Student: The target is a bacterial gliding motility-associated C-terminal domain-containing protein, possibly just one domain of it: MLICRIPEGISPNNDGFNDTFELKGYDVKSLKIYNRYGKLVYSSTNYADNWDGRSNNGDKLPVGTYYYHMIYNENAVKTGWVYVNY

The starting binder is a nanobody: QVQLQESGGGLVQAGGSLRLSCAVSGSSGRFTFTGWYRQAPGKQREFVASIISADDTDYRDSVKGRFTISRDNAKNTVYLQMNSLKPEDTAVYYCNANFFSEERPPSIFDYWGQGTQVTVSS

Where does it sit?

Tutor: On a tyrosine-rich surface formed mostly by strands, including target Lys32, Tyr34, Tyr67, His69 and Trp81. All structures and binding outcomes here are computed, not measured. Numbering runs sequentially along each chain, without an antibody scheme, and swaps are always in the binder.

Student: Hypothetically, would Phe100→Leu make binding worse or better?

Tutor: Worse, by prediction. In CDR3, Phe100 lies against target Tyr67, Gly80 and Trp81. Leucine keeps only Tyr67, and binder Phe33 and Ile108 also lose contacts. The broad ring probably spans this patch better.

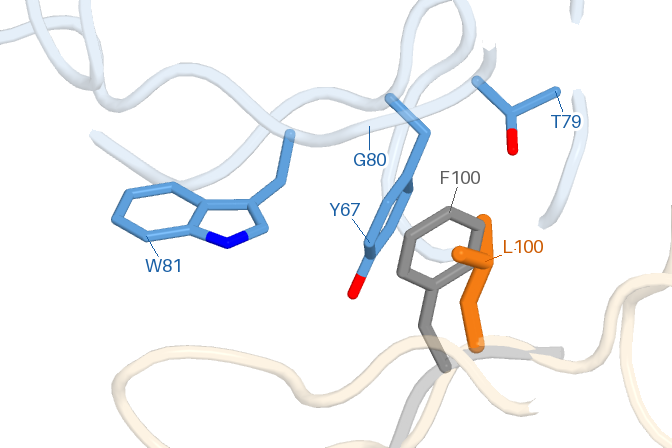
Phe100→Leu, with the old side chain gray, the new one orange, and target Tyr67, Gly80 and Trp81 blue. Here and below, any dashes link polar atoms that lie close in one sampled model; some don't hold up in repeat predictions, and the text doesn't count them.

Student: Give me a call on Phe31→Met: keep, cut, or indifferent?

Tutor: Indifferent; predicted binding is about flat, so the starting design remains the current lead. Both side chains at this CDR1 position touch target Tyr34, Gly38 and Tyr67, suggesting that a flexible hydrophobic chain can replace the ring.

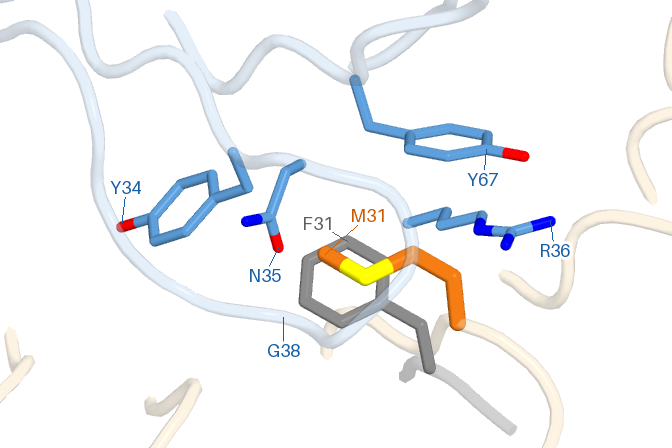
Phe31→Met beside target Tyr34, Gly38 and Tyr67.

Student: Rank Phe33→Glu + Asn98→Lys against the current lead: which binds more strongly?

Tutor: The lead, by a large predicted margin. Phe33 in CDR1 contacts target Tyr34, Tyr67, Tyr68, His69 and Thr79, while Asn98 in CDR3 hydrogen-bonds to that threonine. The variant has no reliable pose. Burying charges may be costly, though neither swap can be blamed alone.

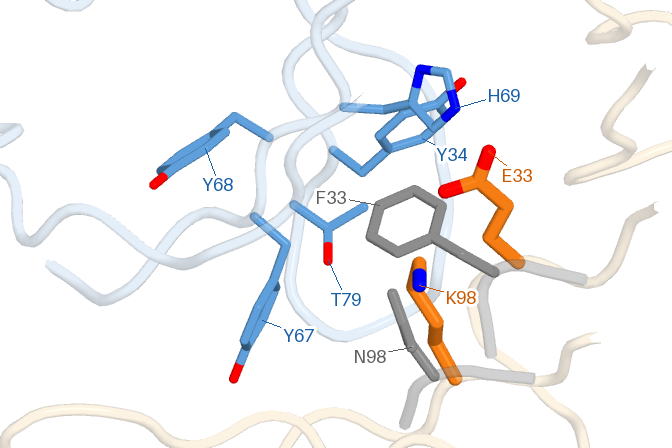
Phe33→Glu + Asn98→Lys, overlaid on the earlier pose, near target Tyr34, His69 and Thr79.

Student: So if I introduce Ile52→Val, does binding go down?

Tutor: No, it is predicted to go up, and this becomes the current lead. The CDR2 side chain loses one carbon but still rests against target Tyr34, so the contacts don't explain the gain.

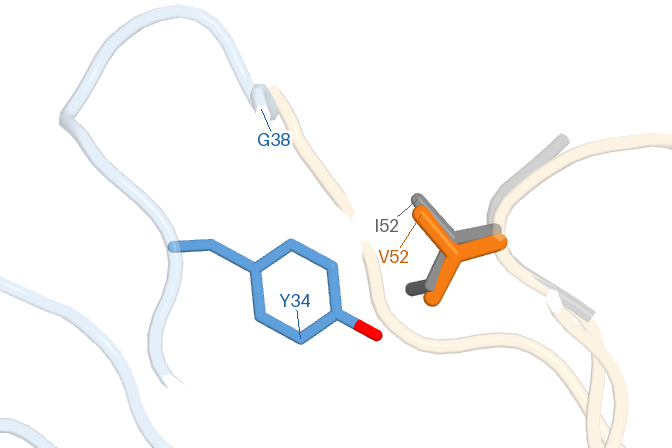
Ile52→Val beside target Tyr34 and Gly38.

Student: After Phe31→Leu + Asp58→Glu, does the nanobody bind more or less tightly?

Tutor: Less tightly, the modelling suggests. Leu31 keeps target Tyr67 but loses Tyr34 and Gly38. In CDR2, Glu58 preserves the salt bridge to target Lys32 and adds a hydrogen bond to Ser30, but leaves His69. Lost packing may outweigh the new bond.

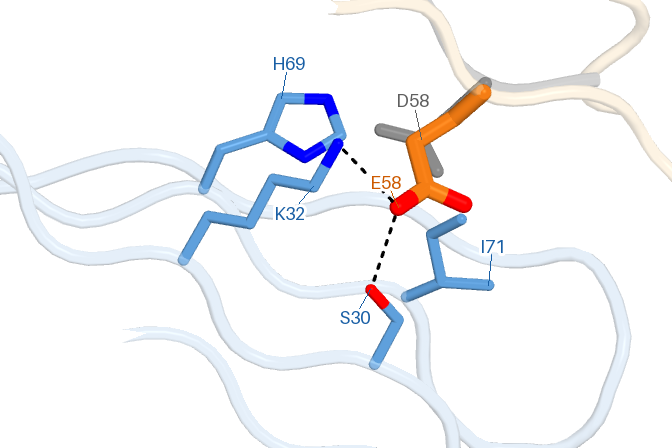
Asp58→Glu among target Ser30, Lys32, His69 and Ile71.

Student: Would Ser50→Ala + Phe100→Leu make binding worse or better?

Tutor: Worse, in the prediction. Alanine removes the CDR2 hydroxyl that hydrogen-bonds to target His69. Leu100 reaches target Tyr67 and Trp81 but gives up Thr79 and Gly80. Since Leu100 is unfavorable alone, this round doesn't establish what Ser50 is worth.

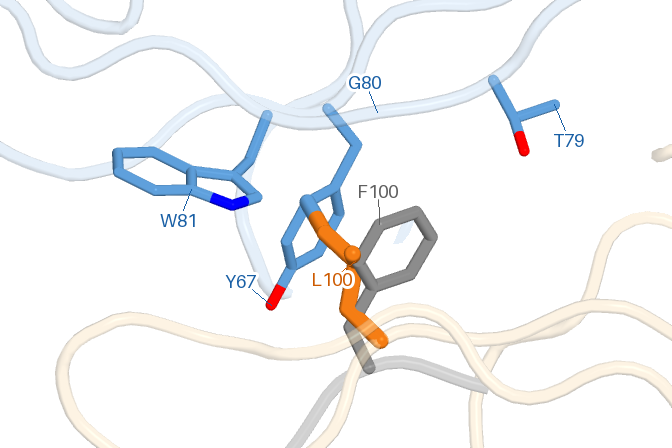
Phe100→Leu against target Tyr67, Thr79, Gly80 and Trp81.

Student: What's your call on Phe31→Asn: keep, cut, or indifferent?

Tutor: Cut; predicted binding worsens sharply. Asn31 holds none of the ring's contacts with target Tyr34, Gly38 and Tyr67, and binder Phe100 and Ile108 lose target Trp81. Binder Arg30 gains a hydrogen bond to the target's Arg36 backbone, but a small polar amide seems a poor substitute for hydrophobic bulk.

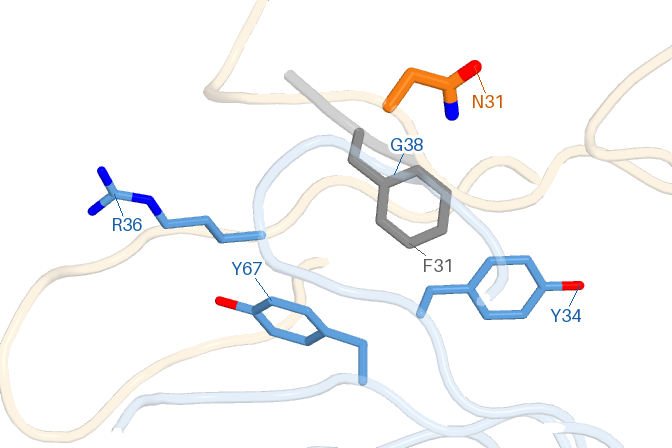
Phe31→Asn near target Tyr34, Arg36, Gly38 and Tyr67.

Student: Which binds more strongly, Phe31→Asn + Phe33→Lys or the current lead?

Tutor: The lead is predicted to be far stronger. Both CDR1 rings that meet target Tyr34 and Tyr67 are gone, and the variant cannot be placed with confidence. Polar and charged replacements probably shed water here for little return.

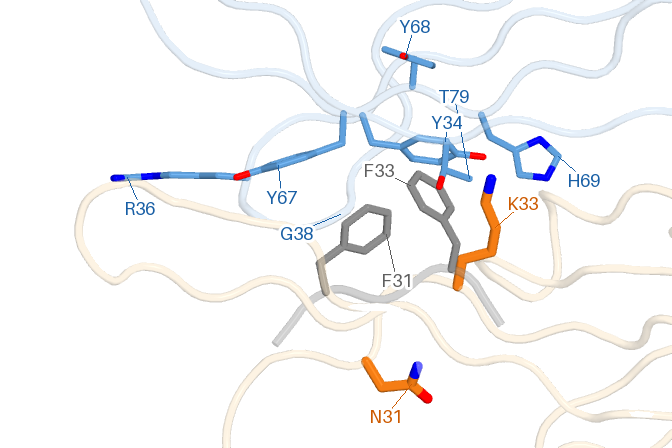
Phe31→Asn + Phe33→Lys, overlaid on the earlier pose, near target Tyr34, Tyr67 and His69.

Student: If I introduce Phe31→Leu + Phe33→Ile, does binding go down?

Tutor: Yes, predicted binding drops. Leu31 retains the ring's partners this time, but Ile33 touches only target His69, and binder Phe100 loses target Gly80 and Trp81. I infer that position 33 needs reach and shape as well as hydrophobicity, though the swaps aren't separated.

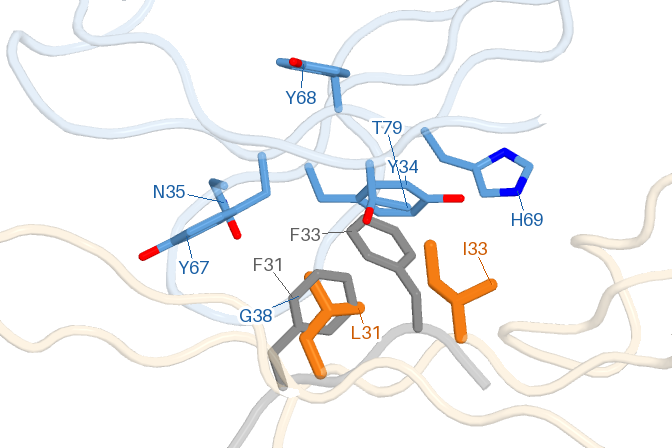
Phe31→Leu + Phe33→Ile among target Tyr34, Gly38, Tyr67 and His69.

Student: After Phe33→Met + Phe100→Leu, is binding tighter or looser?

Tutor: Looser, as modelled. Met33 keeps target Tyr34, His69 and Thr79 but loses Tyr67 and Tyr68, while Leu100 keeps only Tyr67. These nonaromatic chains appear to cover the strands less fully than the rings do.

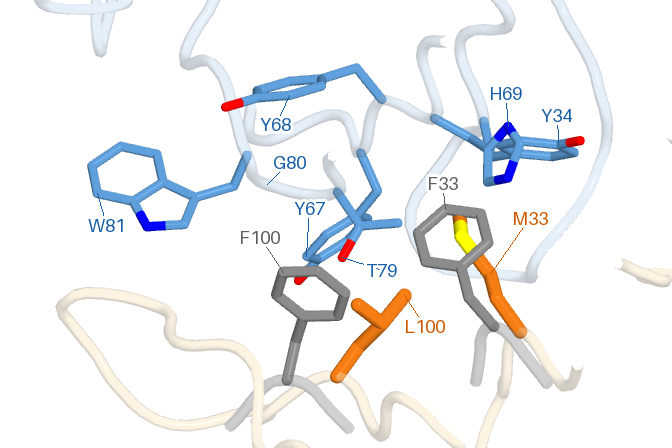
Phe33→Met + Phe100→Leu beside target Tyr34, Tyr67, His69 and Trp81.

Student: Hypothetically, would Phe31→Tyr + Asp56→Arg be worse or better?

Tutor: Far worse, by prediction, with no trustworthy pose. Asp56 in CDR2 forms a salt bridge with target Lys32 and a hydrogen bond to Tyr34, so arginine would bring like charges together. Tyr31 also adds a hydroxyl where phenylalanine nestles against the target. Either could contribute.

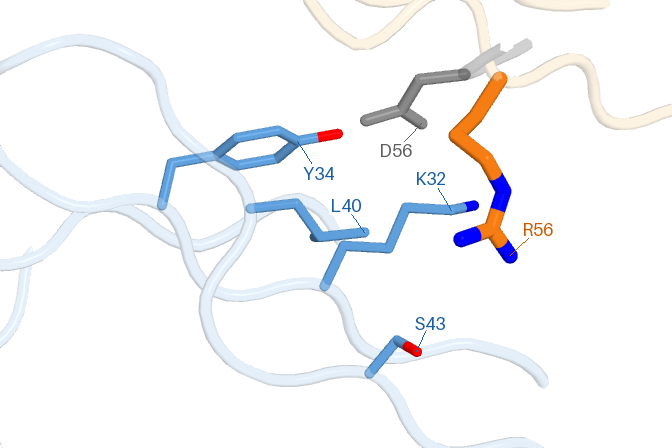
Asp56→Arg, overlaid on the earlier pose, near target Lys32 and Tyr34.

Student: Keep, cut, or indifferent on Phe33→Tyr + Pro106→Val?

Tutor: Cut; computed binding worsens greatly. Tyr33 hydrogen-bonds to the backbone of target Tyr68 and His69 but loses packing against Tyr67 and Tyr68. In CDR3, Val106 keeps target Trp81 and loses Thr65, while binder Phe100 and Pro105 both lose that tryptophan. Proline may brace the loop, or the added hydroxyl may fit poorly.

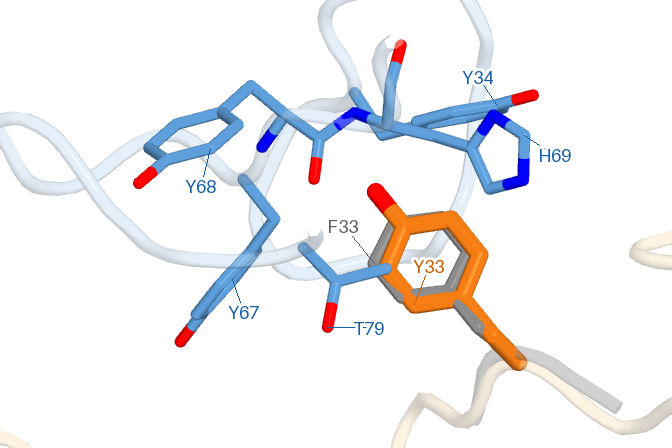
Phe33→Tyr among target Tyr34, Tyr67, Tyr68 and His69.

Student: Rank Phe31→Met + Ala54→Gly against the current lead.

Tutor: The variant is predicted to be stronger and becomes the lead. Met31 preserves contact with target Tyr34, Gly38 and Tyr67. In CDR2, Ala54 has no stable partner, whereas Gly54 just grazes target Tyr37 and Gly38. Met31 alone is neutral in the starting design, which hints that glycine helps, perhaps by letting the backbone settle against that target loop.

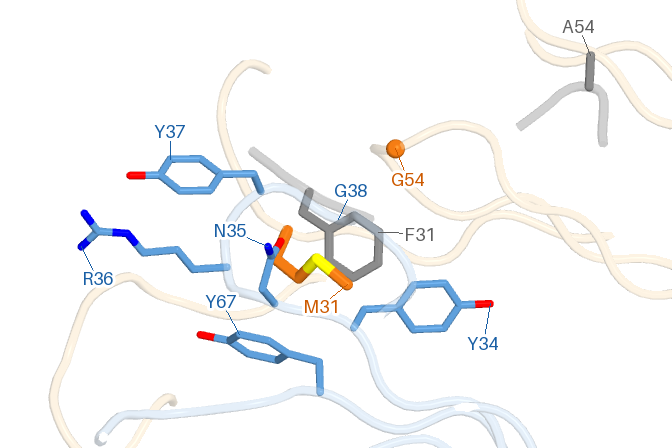
Phe31→Met + Ala54→Gly near target Tyr34, Tyr37, Gly38 and Tyr67.

Student: So if I introduce Met31→Glu, does binding go down?

Tutor: Yes, it drops steeply in the prediction. Glu31 loses all of methionine's steady contacts, and binder Phe100 loses target Thr79, Gly80 and Trp81. Glutamate is similar in length to methionine, so its charge is the likelier problem.

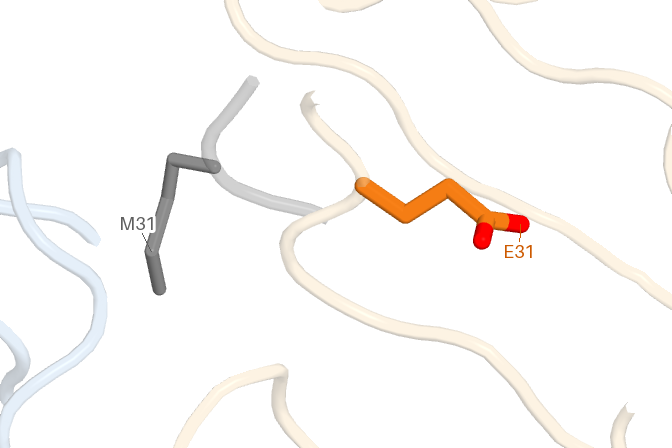
Met31→Glu, with the old binder overlaid on the new pose and no target residue close enough to draw.

Student: After Asp56→Thr + Thr57→Ala, does it bind more or less tightly?

Tutor: Much less tightly, the model suggests. Thr56 still touches target Lys32 and Tyr34, but without the salt bridge or hydrogen bond. Its neighbor Ala57 only brushes that lysine, losing the backbone hydrogen bond Thr57 makes. Mere contact seems unable to replace this polar network.

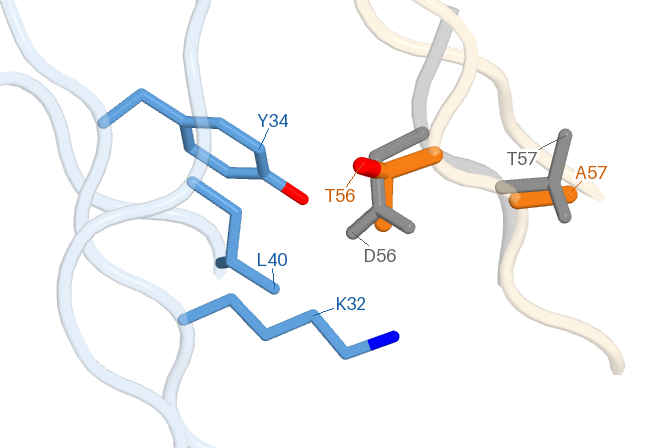
Asp56→Thr + Thr57→Ala beside target Lys32, Tyr34 and Leu40.

Student: Would Asp58→Ile + Pro105→Arg make binding worse or better?

Tutor: Better, by prediction, so both are carried forward. Ile58 gives up the salt bridge to target Lys32 and contact with Ile71, yet still leans on Lys32 and His69. Arg105 in CDR3 keeps proline's contact with target Trp81 and adds a salt bridge to Glu8. Target His69 loses its hydrogen bond from binder Ser50 but gains packing from framework Phe47. The new charge pair plausibly helps, though neither swap is tested alone.

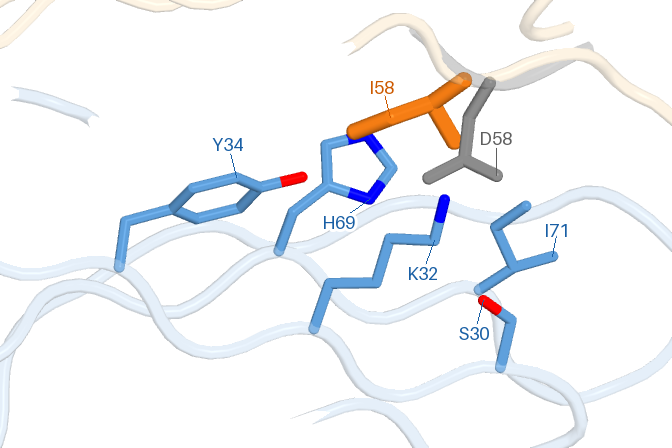
Asp58→Ile among target Lys32, His69 and Ile71.

Student: Which design comes out best overall?

Tutor: The one carrying Phe31→Met + Ile52→Val + Ala54→Gly + Asp58→Ile + Pro105→Arg. It has a confidently modelled interface and is predicted to bind far better than the start: QVQLQESGGGLVQAGGSLRLSCAVSGSSGRMTFTGWYRQAPGKQREFVASIVSGDDTIYRDSVKGRFTISRDNAKNTVYLQMNSLKPEDTAVYYCNANFFSEERRPSIFDYWGQGTQVTVSS

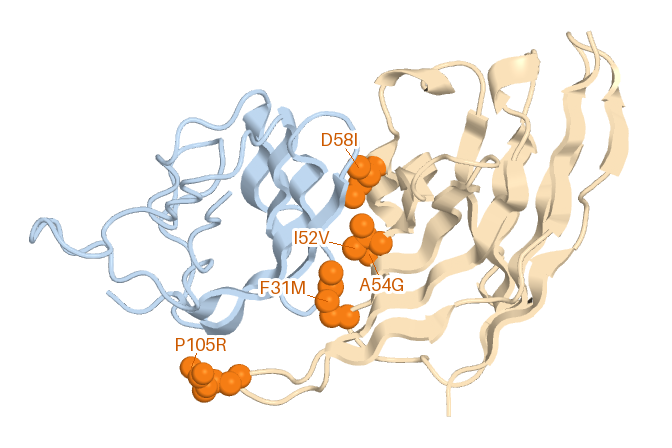
The final complex, with the target pale blue, the binder pale orange and side chains that differ from the start as orange spheres.

Student: What does this target want from a binder?

Tutor: The predictions favor hydrophobic cover over its aromatic strands: binder Phe33 against target Tyr34 and His69, Phe100 against target Tyr67 and Trp81, and methionine or phenylalanine at binder position 31. At the edges, they favor keeping Asp56 paired with target Lys32, and Pro106 beside target Trp81.

They also favor a compact Val52, with Gly54 making a backbone hydrogen bond to target Gly38, and Ile58 together with an Arg105 that reaches target Glu8. They argue against polar or charged residues at binder positions 31 and 33, smaller replacements for the rings at 33 and 100, and losing the acid at 56. For positions 33, 56 and 106, that advice rests only on paired swaps.